# Designing a nanobody against a YmaF family protein

The target is a YmaF family protein from Eubacteriales.

Target sequence: MPNSINDVSQSKQQLKCTGTQTHVHEFEQSTKLAEEGDDRHNHRVAGVTSEVIPIPGTNNHVHAILSNTDFLDHHHEIGVTTGPNIPIPGTNKHVHVVSGATTIDDGHNHNFLFTTQIDSPLV

Starting nanobody, numbered sequentially along its chain: EVKLVESGGGLVQPGGSLRLSCAASGSIDIFNYIGWYRQTPGKQRDLVADITRIGLPLYGDSVKGRFTISRDNTKNTVYLQMNSLKPEDTAVYYCYGLLSNADVYWGQGTQVTVSS

A model of the two together, with the target as the first chain:
Amino acid sequence: MPNSINDVSQSKQQLKCTGTQTHVHEFEQSTKLAEEGDDRHNHRVAGVTSEVIPIPGTNNHVHAILSNTDFLDHHHEIGVTTGPNIPIPGTNKHVHVVSGATTIDDGHNHNFLFTTQIDSPLV
Amino acid sequence: EVKLVESGGGLVQPGGSLRLSCAASGSIDIFNYIGWYRQTPGKQRDLVADITRIGLPLYGDSVKGRFTISRDNTKNTVYLQMNSLKPEDTAVYYCYGLLSNADVYWGQGTQVTVSS
Repeated sequence: MPNSINDVSQSKQQLKCTGTQTHVHEFEQSTKLAEEGDDRHNHRVAGVTSEVIPIPGTNNHVHAILSNTDFLDHHHEIGVTTGPNIPIPGTNKHVHVVSGATTIDDGHNHNFLFTTQIDSPLV
Repeated sequence: EVKLVESGGGLVQPGGSLRLSCAASGSIDIFNYIGWYRQTPGKQRDLVADITRIGLPLYGDSVKGRFTISRDNTKNTVYLQMNSLKPEDTAVYYCYGLLSNADVYWGQGTQVTVSS
């Protein structure tokens, strides 16, 4: 953490992309089930993360995900930040865990937990 | 605004154990990821462990098998059980929380010193 301009003993900071190409991750996953009985279902989501969002003061980073689920008779949106990078042992590649819940639509939402695919660097 | 407050740091001999606590002033369910970084003087903070809202932990390579992260939503507290401590674990340990909108919150830090 850079000693932030507000650095006393605790801090809050909004993380931002740099605005340049770095690397991204693709993903494809089903959400978890929601509802009961004949209404029980899940959704599917696929997409690509944002570029790197650095965590200042660390050697780590995250990515933003903004995507829509598939459509059944409704859909949901996903707007989350990944967790920090997870190195793949024996390589120079990494993934991120993605955890959260969709937006509420049709009176419910869906939890999800997945990892991205490996990083796709600019050349 | 949620505050994160660490406790449980101190001096311990090599091979010893400590349990750190990070108490939140509000619900920890707002954080998609919550956990710990540590920092030695002159270095950037390194990930020690974090845990998702639903309980999936992630550990840094140097602490796997020795440290355990857990959360207690009823107490809005995250714990780091540190076993088999080594002098290399000496650092300031910071609690952190990451929201879905990429806001990050940091605690004040607690010193852990592993020395004979």

All structures and outcomes here come from computation, and no binding has been measured.

## CDR3 and CDR1

What happens on changing the binder's valine 104 to isoleucine? The edit is predicted to be beneficial and is kept. Like valine, this CDR3 residue pairs its backbone with target Gln13 and rests against Gln13 and Leu15. The extra carbon may fill that partly hydrophobic space better.

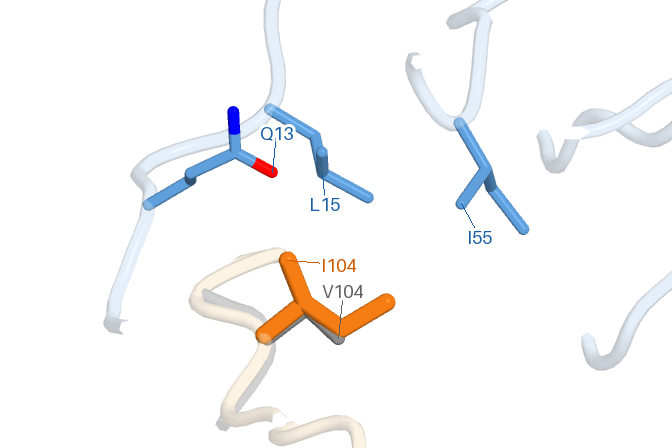
Valine 104 to isoleucine beside target Gln13, Leu15 and Ile55, with the old side chain gray, the new one orange and the target blue. Dashes in these pictures mark polar contacts in a single prediction; some don't hold up in repeat predictions, and the text doesn't count them.

How about tyrosine 33 to isoleucine, leucine 56 to phenylalanine, serine 100 to glutamate and tyrosine 105 to aspartate? This candidate is predicted to be strongly deleterious and cannot be placed reliably on the target. Losing the CDR1 ring that lay over target Thr82 and Gly83 is one possible cause.

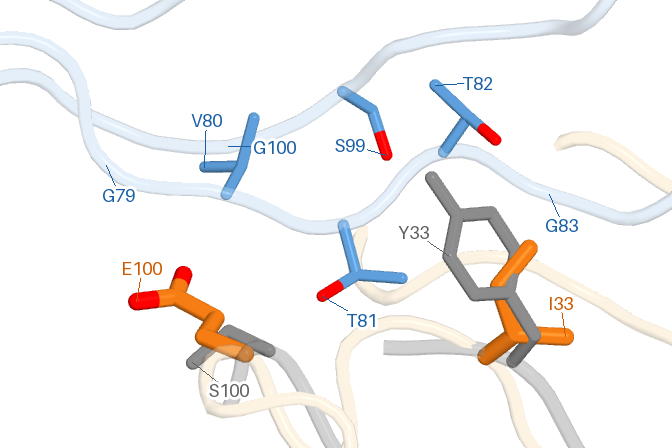
Tyrosine 33 to isoleucine and serine 100 to glutamate, near target Val80, Thr81 and Gly83.

What follows from asparagine 32 to tyrosine, asparagine 101 to tyrosine, aspartate 103 to serine and tyrosine 105 to aspartate? The prediction is strongly deleterious. Binder Tyr32 reaches target Val80 and Gly100, but Ser103 gives up the salt bridge to target Lys12, and binder Ser100 loses its backbone pairing with target Thr81. Those losses may outweigh the new packing.

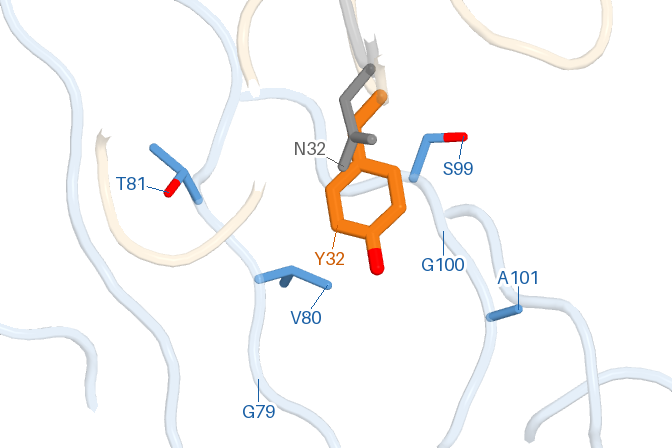
Asparagine 32 to tyrosine, near target Val80, Ser99 and Gly100.

How do tyrosine 33 to asparagine, serine 100 to threonine and tyrosine 105 to asparagine fare? Together they are predicted to be strongly deleterious. The binder shifts, with Asn33 only grazing the target and Asn105 leaving target Lys12. Binder Thr100 preserves serine's contacts, so the missing rings are the likelier cause.

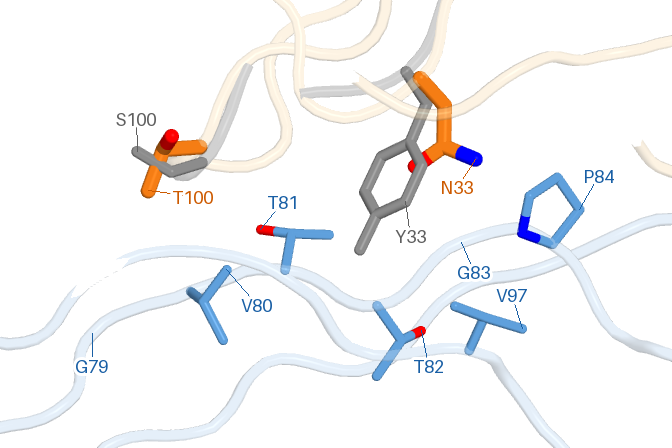
Tyrosine 33 to asparagine and serine 100 to threonine, near target Val80, Thr81 and Gly83.

## The central patch and its neighbors

What does threonine 52 to isoleucine do? It is predicted to be neutral and is not kept. In CDR2, threonine sat against target Ser99, whereas isoleucine only brushes Ser99 and Leu113, so its greater hydrophobicity seems to find little use.

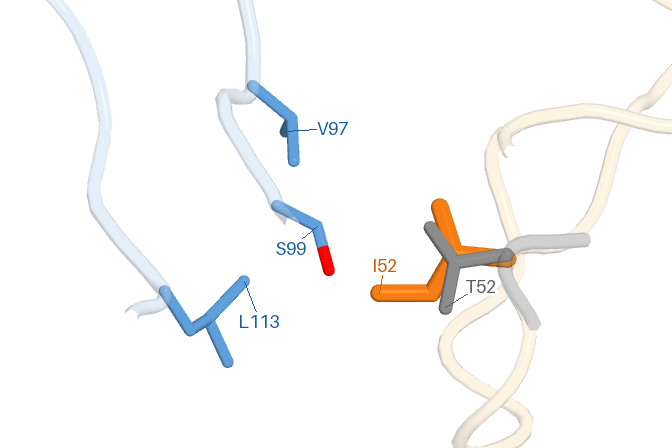
Threonine 52 to isoleucine, near target Val97, Ser99 and Leu113.

What comes of isoleucine 28 to leucine, tyrosine 33 to phenylalanine, isoleucine 34 to valine and leucine 99 to glutamate? The set is predicted to be beneficial and becomes the best design so far. Binder Phe33 covers target Thr82, Gly83 and Val97 without tyrosine's hydrogen bonds, suggesting the hydroxyl is dispensable. The other edited residues make little or no target contact, although binder Ala102 now meets target Thr81. No single edit can be credited.

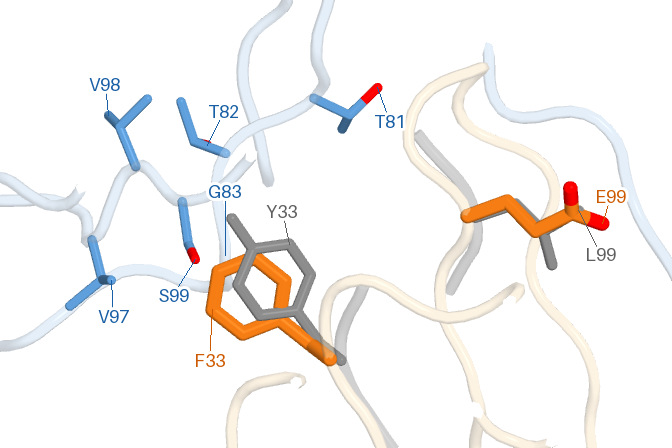
Tyrosine 33 to phenylalanine and leucine 99 to glutamate, near target Thr82, Gly83 and Val97.

And phenylalanine 33 to asparagine, leucine 98 to threonine, isoleucine 104 to phenylalanine and tyrosine 105 to glycine? This combination is predicted to be deleterious. Binder Asn33 skims the patch the ring covered, while Thr98 and Gly105 lose hold of target Thr81 and Lys12. Binder Phe104 reaches target Pro56 but no longer pairs with Gln13.

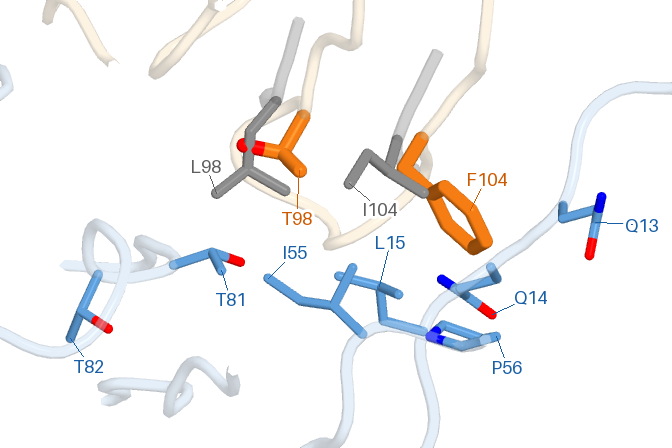
Isoleucine 104 to phenylalanine and leucine 98 to threonine, near target Gln13, Leu15, Pro56 and Thr81.

What is the effect of phenylalanine 33 to lysine alone? It is predicted to be strongly deleterious, leaving no dependable binding mode. A flexible, charged chain is probably a poor substitute for a flat ring on the uncharged surface of target Thr82, Gly83 and Val97.

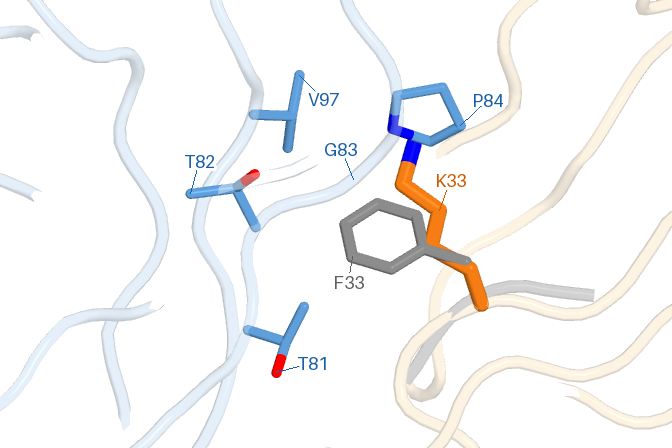
Phenylalanine 33 to lysine, near target Thr82, Gly83 and Val97.

How does the design respond to valine 34 to isoleucine, glutamate 99 to glycine and isoleucine 104 to valine? The predicted effect is deleterious. The edited residues keep their partners, though binder Ala102 loses its packing against target Thr81. The result fits the earlier preference for isoleucine at 104, but glycine could also loosen CDR3.

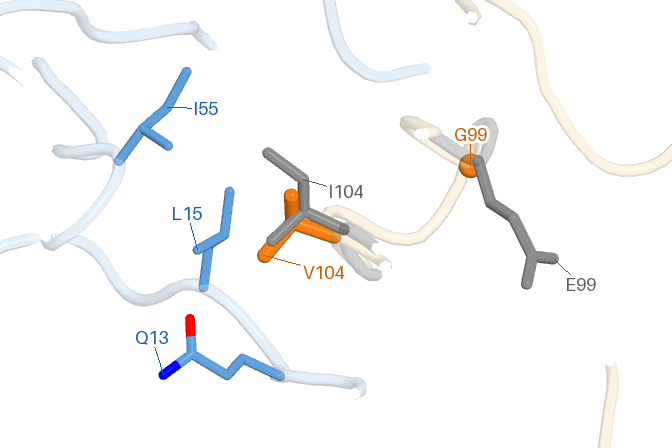
Isoleucine 104 to valine and glutamate 99 to glycine, with target Gln13, Leu15 and Ile55.

## The CDR3 backbone and flanking loops

What about isoleucine 54 to leucine, leucine 56 to aspartate, serine 100 to glycine and aspartate 103 to glutamate? The candidate is predicted to be neutral and is set aside. Binder Gly100 retains the backbone hydrogen bonds to target Thr81, and Glu103 the salt bridge to target Lys12, which may explain the tolerance. In CDR2, Leu54 trades target Leu113 for Asn111, while Asp56 keeps Leu113 but loses Val97.

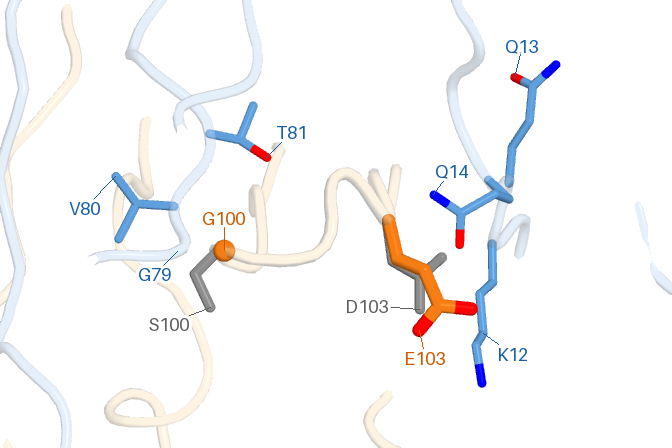
Serine 100 to glycine and aspartate 103 to glutamate, near target Lys12, Gln14 and Thr81.

What results from leucine 58 to phenylalanine, alanine 102 to serine, isoleucine 104 to lysine and tyrosine 105 to glutamine? These edits are predicted to be strongly deleterious, and no trustworthy complex emerges. One possible reason is that binder Lys104 brings a charge to where isoleucine met hydrophobic target Leu15.

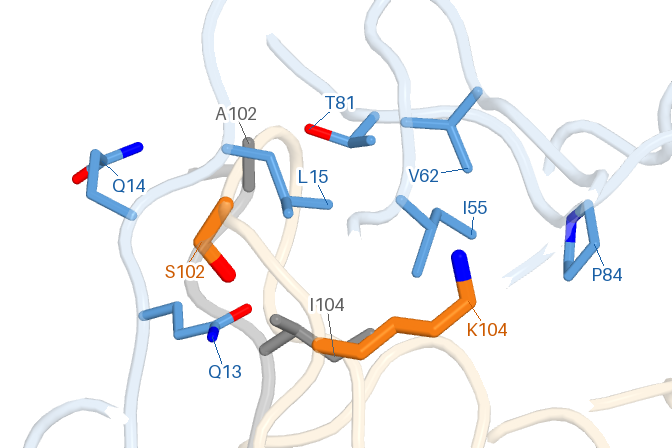
Isoleucine 104 to lysine and alanine 102 to serine, overlaid on the earlier design's pose near target Gln13, Leu15 and Thr81.

What do serine 100 to methionine, alanine 102 to phenylalanine and isoleucine 104 to tryptophan bring? Their predicted effect is strongly deleterious. Binder Phe102 and Trp104 reach target Ala64 and Ile55, respectively, but binder positions 100 and 102 lose their hydrogen bonds to target Thr81. The added bulk may push the CDR3 backbone away from that strand.

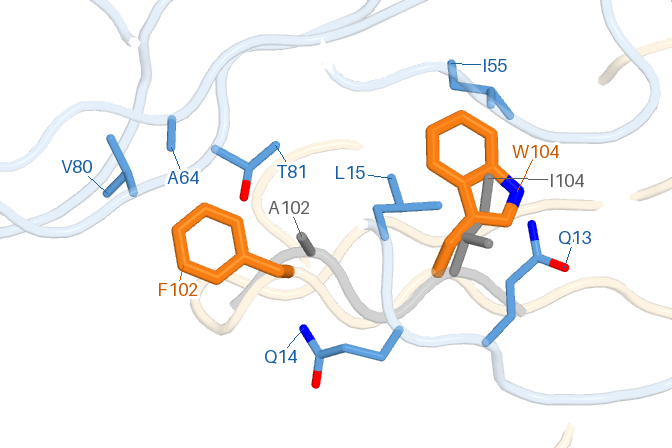
Alanine 102 to phenylalanine and isoleucine 104 to tryptophan, near target Leu15, Ile55, Ala64 and Thr81.

How about phenylalanine 33 to valine, leucine 56 to valine, leucine 98 to asparagine and alanine 102 to tyrosine? This set is predicted to be strongly deleterious, with the binder's placement uncertain. It removes the ring over target Gly83 and adds bulk where binder Ala102 fitted against target Thr81, and either could be responsible.

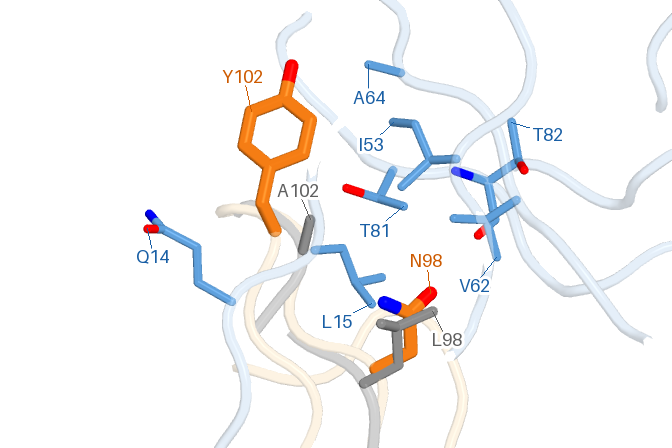
Alanine 102 to tyrosine and leucine 98 to asparagine, near target Leu15, Ala64 and Thr81.

What happens with phenylalanine 33 to asparagine, aspartate 50 to tyrosine, leucine 58 to phenylalanine and isoleucine 104 to glutamate? The outcome is predicted to be strongly deleterious, without a credible docked structure. Polar groups replace the binder's hydrophobic contacts with target Val97 and Leu15, though the new CDR2 rings may also contribute.

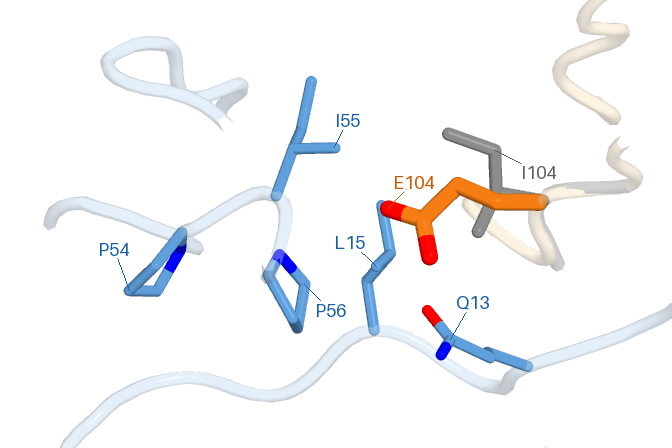
Isoleucine 104 to glutamate, overlaid on the earlier design's pose near target Gln13, Leu15 and Ile55.

## CDR1, CDR2 and the Thr81 strand

What does isoleucine 30 to serine change? The edit is predicted to be neutral and is not carried forward. Neither side chain at this CDR1 position makes lasting contact with the target, which probably explains the indifference.

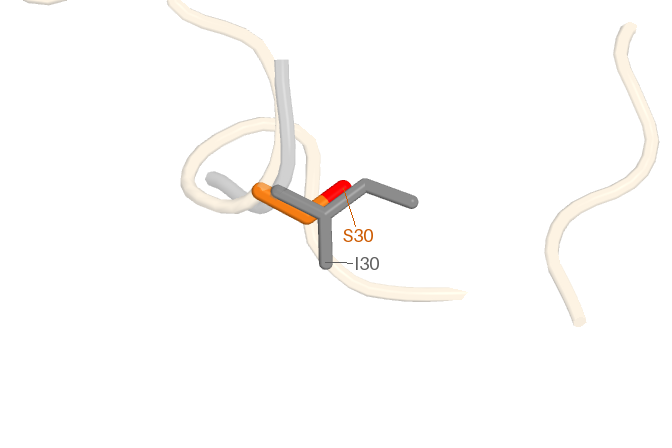
Isoleucine 30 to serine, with no target residue close enough to draw.

How do threonine 52 to isoleucine, isoleucine 54 to aspartate and leucine 58 to asparagine fare? They are predicted to be beneficial, and all are kept. Binder Asp54 exchanges packing against target Leu113 for a salt bridge to target Lys32. Binder Ile52 now meets Leu113 as well as target Ser99, and Asn58 stays against target Ile86. Since Ile52 alone was neutral in an earlier design, the new charge pair is a plausible contributor, but it is not tested separately.

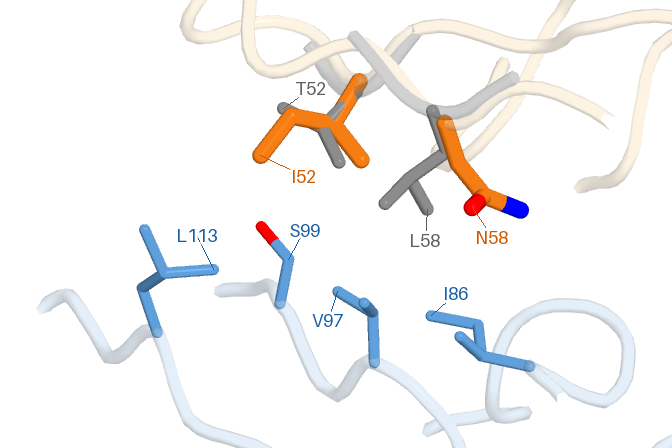
Threonine 52 to isoleucine and leucine 58 to asparagine, near target Ile86, Ser99 and Leu113.

What follows from asparagine 32 to aspartate, phenylalanine 33 to asparagine, isoleucine 52 to arginine and aspartate 54 to alanine? The candidate is predicted to be strongly deleterious. The binder moves, losing its ring contacts, the Asn32 hydrogen bond to target Ser99 and the salt bridge to target Lys32. New hydrogen bonds from binder Arg52 to target Thr81 and Ser99 apparently cannot compensate.

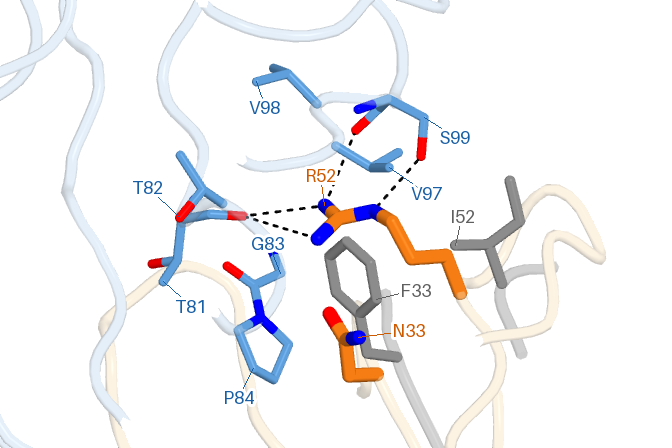
Isoleucine 52 to arginine and phenylalanine 33 to asparagine, near target Thr81, Gly83, Val97 and Ser99.

And asparagine 32 to phenylalanine, isoleucine 52 to leucine and leucine 56 to phenylalanine? The prediction for these is strongly deleterious. Binder Phe32 lies against target Val80, Ser99 and Gly100 but lacks asparagine's hydrogen bond. Binder Leu52 turns to target Val97, and both it and Phe56 leave target Leu113, suggesting that shape matters as well as hydrophobicity.

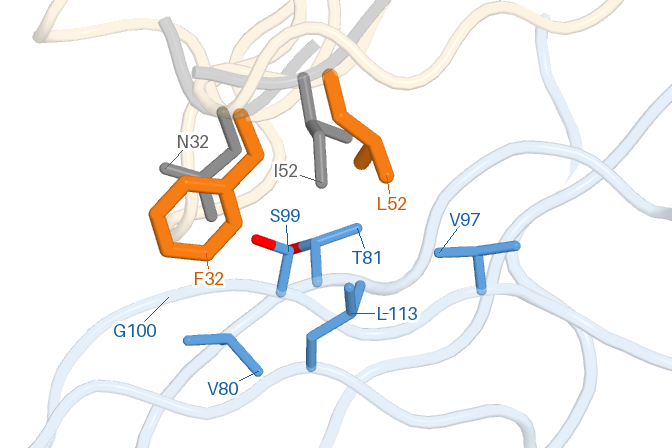
Asparagine 32 to phenylalanine and isoleucine 52 to leucine, near target Val80, Val97, Ser99 and Leu113.

What is the effect of serine 100 to tryptophan? It is predicted to be neutral and is not adopted. Binder Trp100 loses the contact with target Val80 but keeps the backbone hydrogen bonds to Thr81. As with glycine, the backbone seems to matter more than side-chain size.

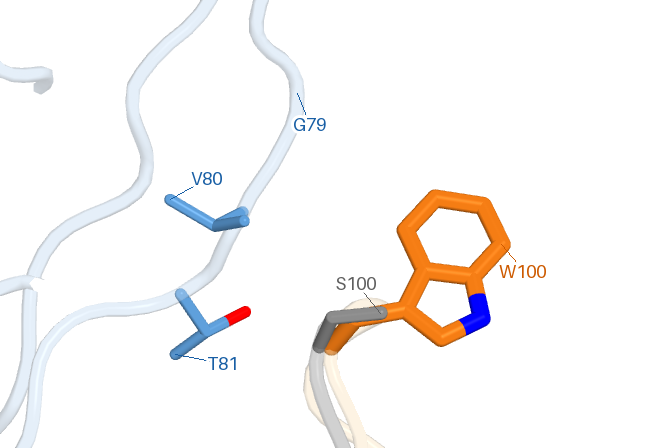
Serine 100 to tryptophan, near target Gly79, Val80 and Thr81.

## What the target wants

The best design overall carries Leu28, Phe33, Val34, Ile52, Asp54, Asn58, Glu99 and Ile104. It is predicted to be a large improvement on the start, with a confidently modelled interface.

Final sequence: EVKLVESGGGLVQPGGSLRLSCAASGSLDIFNFVGWYRQTPGKQRDLVADIIRDGLPNYGDSVKGRFTISRDNTKNTVYLQMNSLKPEDTAVYYCYGLESNADIYWGQGTQVTVSS

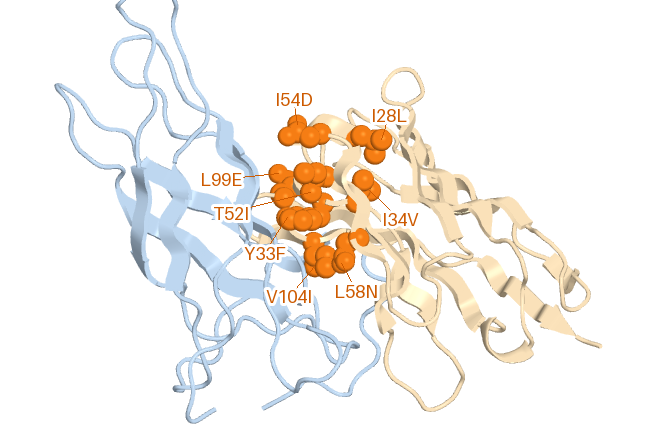
The final complex, with the target pale blue, the binder pale orange and side chains that differ from the start as orange spheres.

The predictions favor an aromatic ring at binder position 33, over target Thr82, Gly83 and Val97, and a CDR3 backbone hydrogen-bonded to target Gln13, Leu15 and Thr81. They favor isoleucine at binder position 104 and are consistent with keeping alanine at 102, an acid at 103 and tyrosine at 105, the last two facing target Lys12. Binder positions 30 and 100 appear tolerant, provided the backbone bonds at 100 survive.

Around this core, the favored design has binder Asn32 bonded to target Ser99, aliphatic Ile52 and Leu56 against target Leu113, and Asp54 paired with target Lys32. Unedited framework residues, including Tyr37, Gln44 and Trp106, hold the target loop around Thr58.

The predictions argue most directly against lysine at binder position 33. With less certainty, because these edits come in groups, they also discourage other non-aromatic residues there, rings at 32, 56 or 102, and charged or aromatic side chains at 104.